# Fitting an antibody to a charged patch on a NUDIX hydrolase

How does an antibody grip a surface that is already comfortable in water? This site on a NUDIX family hydrolase from Lachnospiraceae combines an acidic loop, scattered lysines and a small hydrophobic patch. Covering a charged group strips away its water, a cost that new interactions have to repay.

All structures and binding outcomes here are computed predictions, not laboratory measurements.

The target sequence: MLIAERIRGRRKTMSEQIKRVNRELKFKGTIIDFYQDTMEINGDHTVVWDFIKHKGAAAVVPVTEDGKILMVRQYRNALERYTLEIPAGALDEEGEPGFKCAARELEEETGYKSEELEWLITLRTTVAFCNEKIEVYVAKNLIPSNSI

The starting antibody Fv: VH: EVQLQESGPSLVKPSQTLSLTCSVTGDSVTNLSWSWIRKFPGNKLEYMGYIRDSGTIYYHPSLKSRISITRDTSKNQHYLQLSSVTTEDTATYYCANLLRGYWGEGTLVTVSA VL: DIVLTQSPATLSVTPGDSVSLSCRASQSLLVILHWYQQKSHESPRLLIKYAKELVSGIPSRFSGSGSGTDFTLSINSVETEDFGMYFCQQDYTDPTTFGGGTKLEIK

Co-folded model of the target and the binder:
Amino acid sequence: MLIAERIRGRRKTMSEQIKRVNRELKFKGTIIDFYQDTMEINGDHTVVWDFIKHKGAAAVVPVTEDGKILMVRQYRNALERYTLEIPAGALDEEGEPGFKCAARELEEETGYKSEELEWLITLRTTVAFCNEKIEVYVAKNLIPSNSI
Amino acid sequence: EVQLQESGPSLVKPSQTLSLTCSVTGDSVTNLSWSWIRKFPGNKLEYMGYIRDSGTIYYHPSLKSRISITRDTSKNQHYLQLSSVTTEDTATYYCANLLRGYWGEGTLVTVSA
Amino acid sequence: DIVLTQSPATLSVTPGDSVSLSCRASQSLLVILHWYQQKSHESPRLLIKYAKELVSGIPSRFSGSGSGTDFTLSINSVETEDFGMYFCQQDYTDPTTFGGGTKLEIK
Repeated sequence: MLIAERIRGRRKTMSEQIKRVNRELKFKGTIIDFYQDTMEINGDHTVVWDFIKHKGAAAVVPVTEDGKILMVRQYRNALERYTLEIPAGALDEEGEPGFKCAARELEEETGYKSEELEWLITLRTTVAFCNEKIEVYVAKNLIPSNSI
Repeated sequence: EVQLQESGPSLVKPSQTLSLTCSVTGDSVTNLSWSWIRKFPGNKLEYMGYIRDSGTIYYHPSLKSRISITRDTSKNQHYLQLSSVTTEDTATYYCANLLRGYWGEGTLVTVSA
Repeated sequence: DIVLTQSPATLSVTPGDSVSLSCRASQSLLVILHWYQQKSHESPRLLIKYAKELVSGIPSRFSGSGSGTDFTLSINSVETEDFGMYFCQQDYTDPTTFGGGTKLEIK
């Protein structure tokens, strides 16, 4: 709070407090792209920040008739273990609507589908260096899918 | 502006392999998903398959034994191959990105002796 | 495969008439149903996505409605440029499928 007020009071630097002056792709991965951003701070100096570009994801909270939540067990290589999580997955393509992704991932991961998907919340999971956005939906009135 | 253009032979003999190229301009072939669709005489559309930005491939089950979809990032192109064609494969072939509604102009391929 | 059934197969109208085209799915698609127009010797043109969303650049006389298994494309006051084939498409689940089409023709 105090730092923000001092920055606002400095007329010499008031229009540009933090400015990205360059973004350089360092590695194009399978699901992420790694960049390094050159940032100009208050017109005084520059720093380099890491940035990871992610196309986005969706997740779904599948609610059973008795008010419980279906969960999936998933191996997470980053943690080197299995976790218990709500169904989720990455968008097939940047720009795919989150509700379409949520419906797909629900069916693929649980064998259920739902005609009642309702947006719950959008999460920004790792804002310090990644632009990942996860749209979370609630699925009610689950119906068994006959998908194989 | 993204543009798609199909190219390849307009006449293929039965039992041969149909090979088509889709040239992409205005974006990288690795940034979007690319589909092949064909339109038969009588206006029936059939989805054939896709290649995603990740390189993940899907083929329609009815074509799986005969179809190949690939891409070349250096040429910004993606390709369709359909082996063992018959006269029933005569159609106009389109490449497309369905999410954004991008379609090529289409190319008529006739399979005839 | 999800079957999309379009009706009527042919619709003959006079410019200025308002029309509705039907697409019925063999299972629920939620709202994941799209509408295309295709004129002779042209590529398909996306009109409506996700049942109701008008694509940028498409005239406002086109509209879409429906969800689940029953979907409608409406054209308010048909113009001469609107004659051609119309078809619905789903990509709710693989494989993507198309309807058999409705031909809109001048009476």

Antibody residues carry H: for the heavy chain or L: for the light chain, and target residues have no prefix. Numbering runs sequentially along each chain.

In the starting model, the heavy chain holds the acidic loop. H:Ser33, H:Asn97, H:Leu99 and H:Arg100 surround Glu93, while H:Arg52 pairs with Asp92. The light chain covers Pro97 and Phe99 and offers L:Asp91 to Lys100. Each round changes the running best and is judged against it.

## The light-chain loops and CDR-H1

What does changing L:Ser28 to Arg and L:Pro95 to Leu do to binding? It enhances predicted binding, and this variant becomes the running best. The serine only rests against Glu115, whereas arginine keeps that contact and adds a salt bridge. Position L:95 has no lasting target contact before or after, though nearby L:Asp91 trades packing against Lys100 for a backbone hydrogen bond. The new charge pair is a plausible cause, but the two changes are not tested separately.

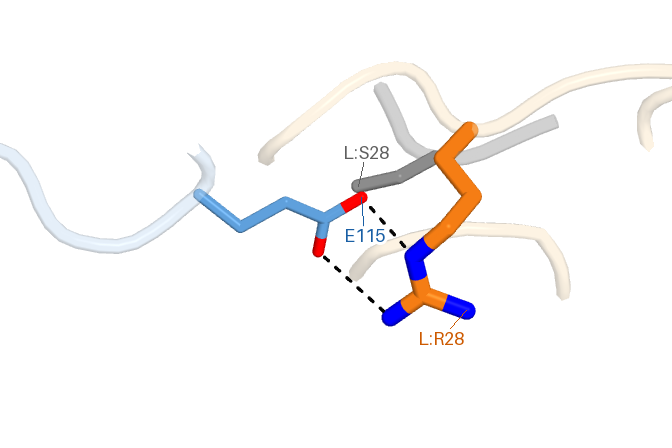
L:Ser28 to Arg beside Glu115, with the old side chain in gray, the new one in orange and the target in blue. These views use one predicted model apiece and draw its polar contacts as dashes; the text counts only contacts that most of the models share.

Should we expect H:Ser33 to Thr to leave binding intact, or change it? The prediction is a change for the better, and threonine is carried forward. Both residues hydrogen-bond to Glu93, including through the backbone, so the contacts do not explain the gain. Threonine's extra methyl group may help hold its hydroxyl in position.

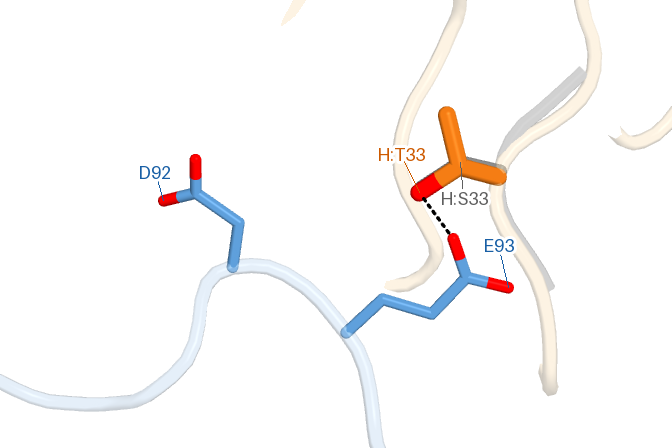
H:Ser33 to Thr, with Asp92 and Glu93.

Should H:Thr30 to Ser count as a gain-of-binding change? No, predicted binding is about the same, so threonine stays. In the running best it lies against Lys28 and makes a backbone hydrogen bond to it. Serine keeps the contact without the bond, which suggests that this bond contributes little.

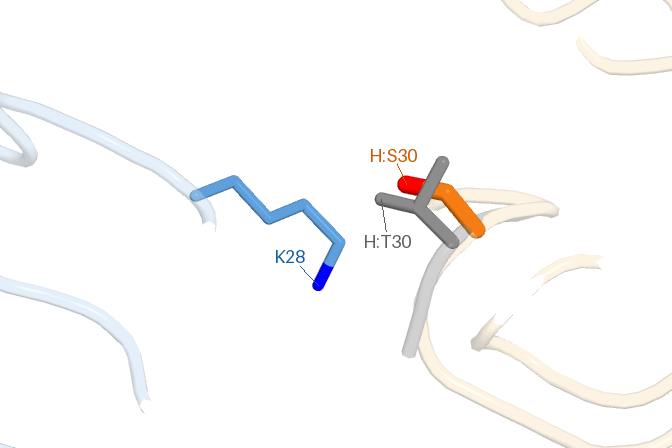
H:Thr30 to Ser next to Lys28.

## CDR-H2, the CDR3 loops and their neighbours

Is binding gained or reduced with H:Asp53 to His and L:Val31 to Met? Predicted binding is reduced, and the pair is dropped. Histidine touches Lys55 and hydrogen-bonds to the backbone of Asp92, but gives up aspartate's salt bridge to Lys55. Methionine loses valine's hydrophobic contact with Phe99, and H:Thr30 lets go of Lys28. Any of these losses could contribute.

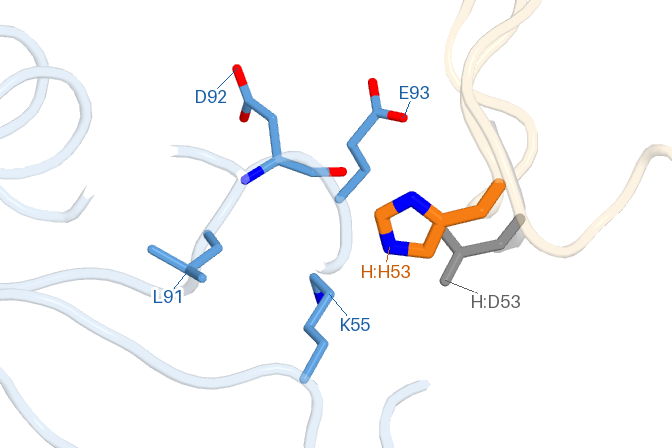
H:Asp53 to His among Lys55, Leu91, Asp92 and Glu93.

What follows from combining H:Leu32 to Phe, L:Asp91 to Pro and L:Tyr92 to Arg? Predicted binding falls sharply, and the running best stands. The variant cannot be placed reliably on the target, so its contacts are unknown. Beforehand, H:Leu32 only grazes Glu93, and L:Tyr92 brushes Glu107 and Lys113. L:Asp91 has more to lose, with its salt bridge and backbone hydrogen bond to Lys100. Proline has neither a charge nor a backbone NH, making it a reasonable suspect.

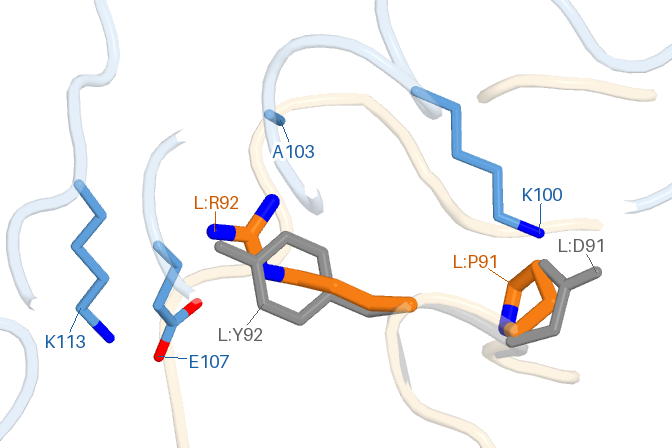
L:Tyr92 to Arg and L:Asp91 to Pro, overlaid on the earlier pose near Lys100, Ala103, Glu107 and Lys113.

Would H:Arg100 to Ala, L:Asp91 to Asn and L:Tyr92 to Asp preserve binding or alter it? They alter predicted binding much for the worse, leaving no dependable pose, and are discarded. Alanine cannot reproduce arginine's salt bridge to Glu93 or its reach to the Glu94 backbone. Asparagine removes the charge facing Lys100, and the new aspartate would sit near acidic Glu107. Each change plausibly weakens the charge match.

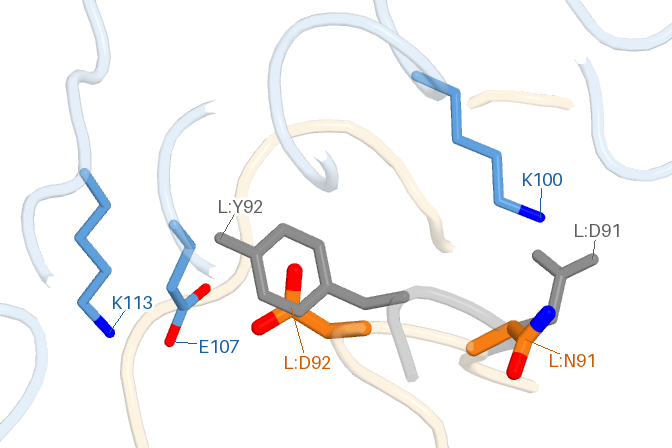
L:Asp91 to Asn and L:Tyr92 to Asp, overlaid on the earlier pose near Lys100, Glu107 and Lys113.

Do H:Asp53 to Glu and H:Ser54 to Gly make a gain-of-binding variant? No, it is predicted to lose binding and is set aside. Glutamate still pairs with Lys55, while glycine loses serine's faint contact with the target's Thr30. The longer acid may fit less comfortably, or glycine may loosen the loop. Keeping a salt bridge does not guarantee an equally good design.

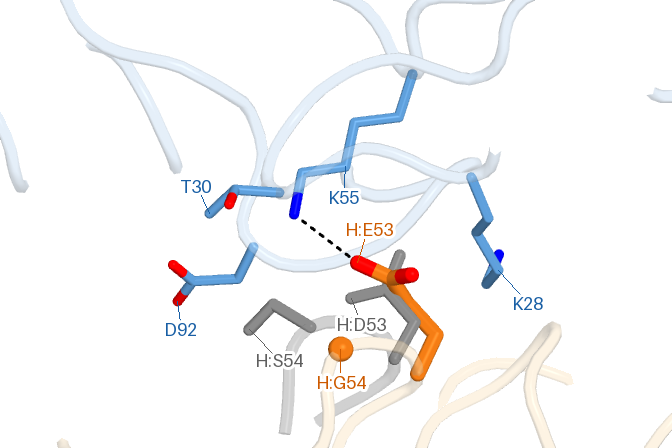
H:Asp53 to Glu and H:Ser54 to Gly, with the target's Lys28, Thr30, Lys55 and Asp92.

Does binding rise or fall with H:Leu32 to Phe, L:Arg28 to Thr and L:Leu30 to Pro? It falls steeply in the prediction, and none is kept. The old light-chain residues both lean on Glu115, with arginine supplying the salt bridge. The variant docks differently: phenylalanine meets Asp44, threonine skims Glu24, and proline lightly touches Asn22, Glu24 and Thr38. Losing the hold on Glu115 may explain the move, though a bulkier H:32 beside Glu93 could also matter.

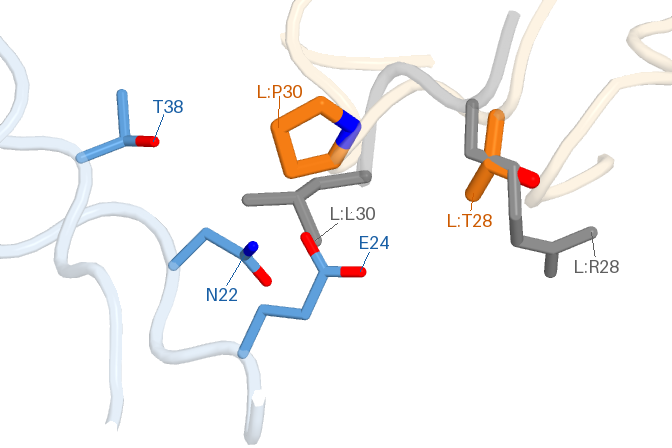
L:Leu30 to Pro and L:Arg28 to Thr near Asn22, Glu24 and Thr38, with the earlier binder overlaid on the variant's pose.

How does binding respond to H:Arg100 to Gln with L:Tyr92 to Thr? Predicted binding is greatly reduced, with no trustworthy placement, so the running best stays. Glutamine can donate hydrogen bonds but cannot replace arginine's charge beside Glu93. The tyrosine makes only glancing contact with Glu107 and Lys113, so the lost charge seems the likelier cause, although the ring could help shape its own loop.

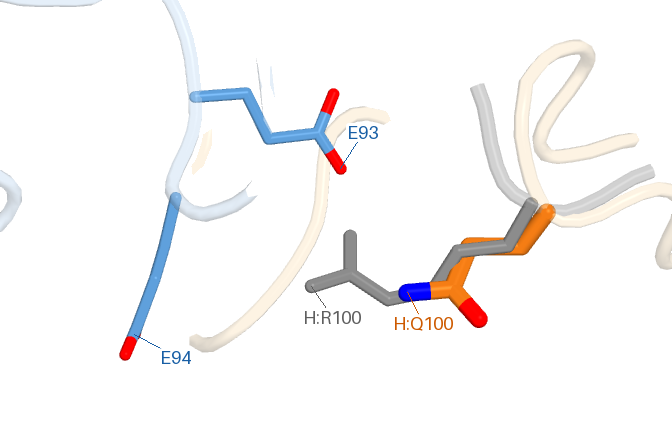
H:Arg100 to Gln, overlaid on the earlier pose beside Glu93 and Glu94.

## In and around the contact surface

Should we expect H:Tyr58 to Trp to leave binding intact, or change it? Predicted binding stays essentially intact, and tyrosine remains in the running best. Neither ring makes a persistent contact with the target. The backbone hydrogen bond between H:Thr30 and Lys28 disappears, again at no evident cost.

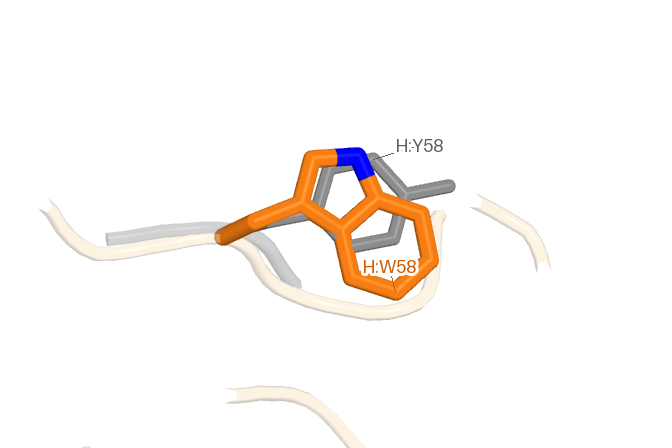
H:Tyr58 to Trp, with no target residue close enough to draw.

Do H:Asn97 to Val, H:Leu99 to Glu and L:Tyr50 to Leu add up to a gain of binding? No, the predicted loss is large, no reliable pose emerges, and all are dropped. Valine lacks the amide suited to asparagine's hydrogen bond with Glu93. Glutamate would put a negative charge where leucine nestles against Glu93, Gly95 and Glu96, probably causing repulsion. The aromatic ring covering Pro97 and Phe99 goes too, so the blame cannot be assigned to one change.

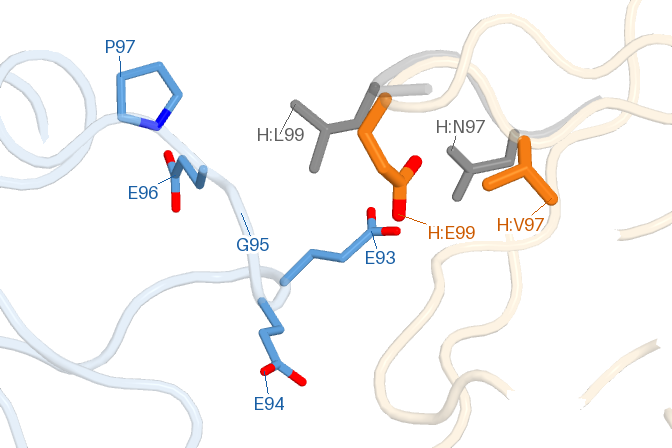
H:Leu99 to Glu and H:Asn97 to Val, overlaid on the earlier pose along Glu93 through Pro97.

Is binding gained or reduced with H:Arg52 to Leu and L:Leu30 to Val? It is predicted to be greatly reduced, and neither change is kept. Arginine lies against Asp92 and forms a salt bridge with it, while L:Leu30 contacts Glu115. The variant shifts to another pose, with H:Leu52 against His45 and L:Val30 against Asn22 and Glu24. The charge pair may help anchor the original pose, but shortening L:30 could also contribute.

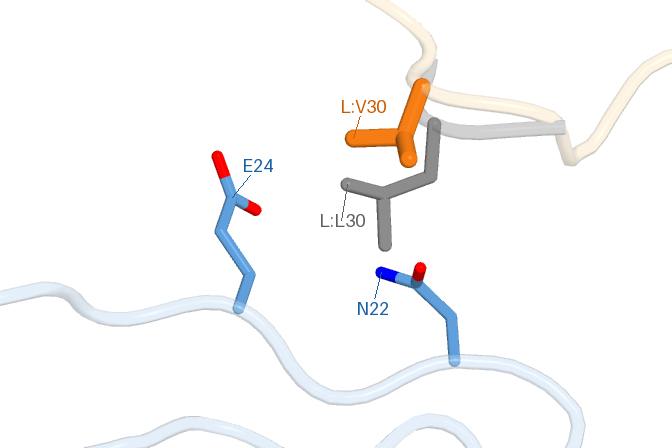
L:Leu30 to Val near Asn22 and Glu24, with the earlier binder overlaid on the variant's pose.

What is the effect of H:Tyr58 to Trp together with L:Leu29 to Ile and L:Thr96 to Val? Predicted binding is enhanced, and all three enter the running best. None of these positions steadily touches the target before or after, so direct contacts offer no explanation. Since the tryptophan alone is neutral, the light-chain changes probably matter, alone or in combination with it, perhaps by supporting the binding loops.

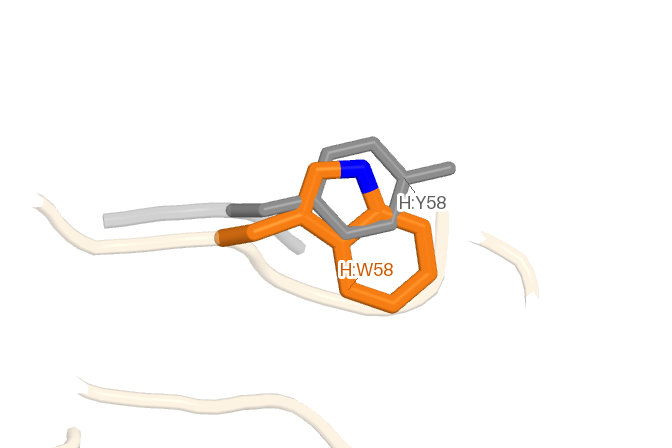
H:Tyr58 to Trp, with no target residue within drawing range.

Would H:Leu99 to Met, L:Tyr50 to Leu and L:Tyr92 to Arg leave binding as it is, or shift it? They shift predicted binding for the worse and are not adopted. Methionine keeps the contacts with Glu93, Gly95 and Glu96, and L:Leu50 still meets Pro97 and Phe99. Arginine even turns a marginal contact with Glu107 into a salt bridge. These contacts do not explain the decline, though the replacements may fit the same partners less snugly.

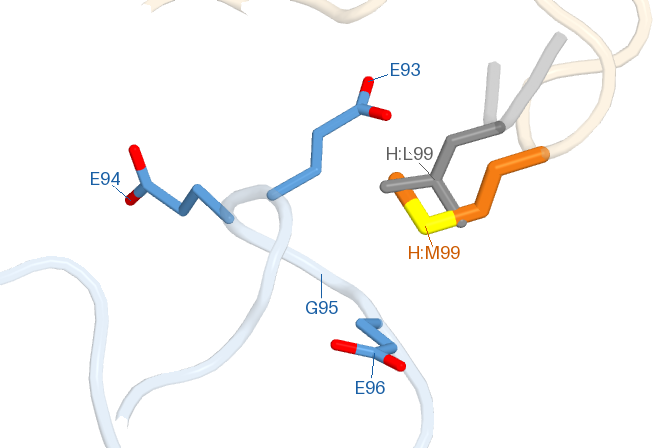
H:Leu99 to Met beside Glu93, Glu94, Gly95 and Glu96.

Should H:Arg100 to His with L:Asp91 to Gln be considered a gain-of-binding variant? No, predicted binding drops heavily, and the running best is retained. At this stage arginine hydrogen-bonds to the Glu94 backbone, while histidine hardly reaches that residue. Glutamine only brushes Lys100, losing aspartate's salt bridge and backbone hydrogen bond. Weakening polar contacts on both chains at once is the likely cause.

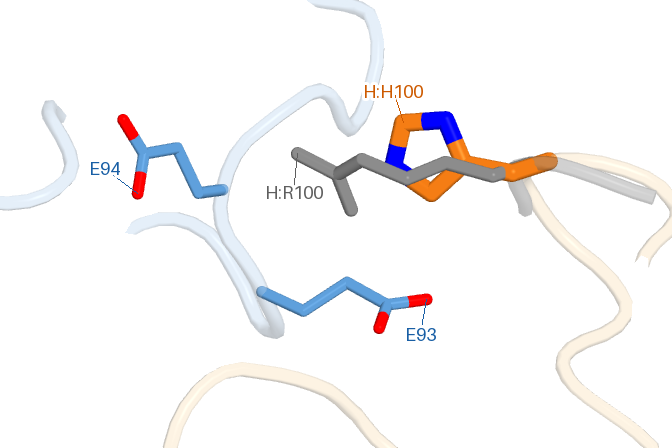
H:Arg100 to His near Glu93 and Glu94.

## The whole interface

The best design overall comes from round 13 and is predicted to bind far better than the start. It carries H:Ser33 to Thr, H:Tyr58 to Trp, L:Ser28 to Arg, L:Leu29 to Ile, L:Pro95 to Leu and L:Thr96 to Val. Its modelled interface is confident, although L:Asp94 sits close to the similarly charged Asp92.

The final sequence: VH: EVQLQESGPSLVKPSQTLSLTCSVTGDSVTNLTWSWIRKFPGNKLEYMGYIRDSGTIWYHPSLKSRISITRDTSKNQHYLQLSSVTTEDTATYYCANLLRGYWGEGTLVTVSA VL: DIVLTQSPATLSVTPGDSVSLSCRASQRILVILHWYQQKSHESPRLLIKYAKELVSGIPSRFSGSGSGTDFTLSINSVETEDFGMYFCQQDYTDLVTFGGGTKLEIK

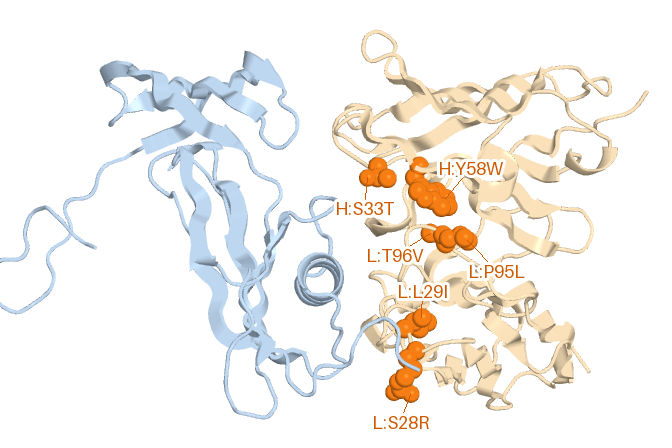
The final complex, with the target in pale blue, the antibody in pale orange and side chains that differ from the start as orange spheres.

The predictions favor a binder that matches this target's charges locally. That means arginine at H:52 for Asp92, at H:100 for the Glu93 and Glu94 stretch, and at L:28 for Glu115, with aspartate at H:53 for Lys55 and at L:91 for Lys100. Around Glu93 they favor hydrogen bonding from H:Thr33 and H:Asn97, beside an uncharged H:Leu99. Nonpolar and aromatic side chains complete the fit, with L:Val31, L:Ile32 and L:Tyr50 around Phe99 and L:Leu30 against Glu115.

They disfavor variants that remove those charges, add acids facing acidic target residues, or put proline at L:30 or L:91, although this evidence comes from grouped changes. An extra salt bridge does not ensure better predicted binding. The favored route keeps the polar anchors and packing residues in place and makes modest changes around them.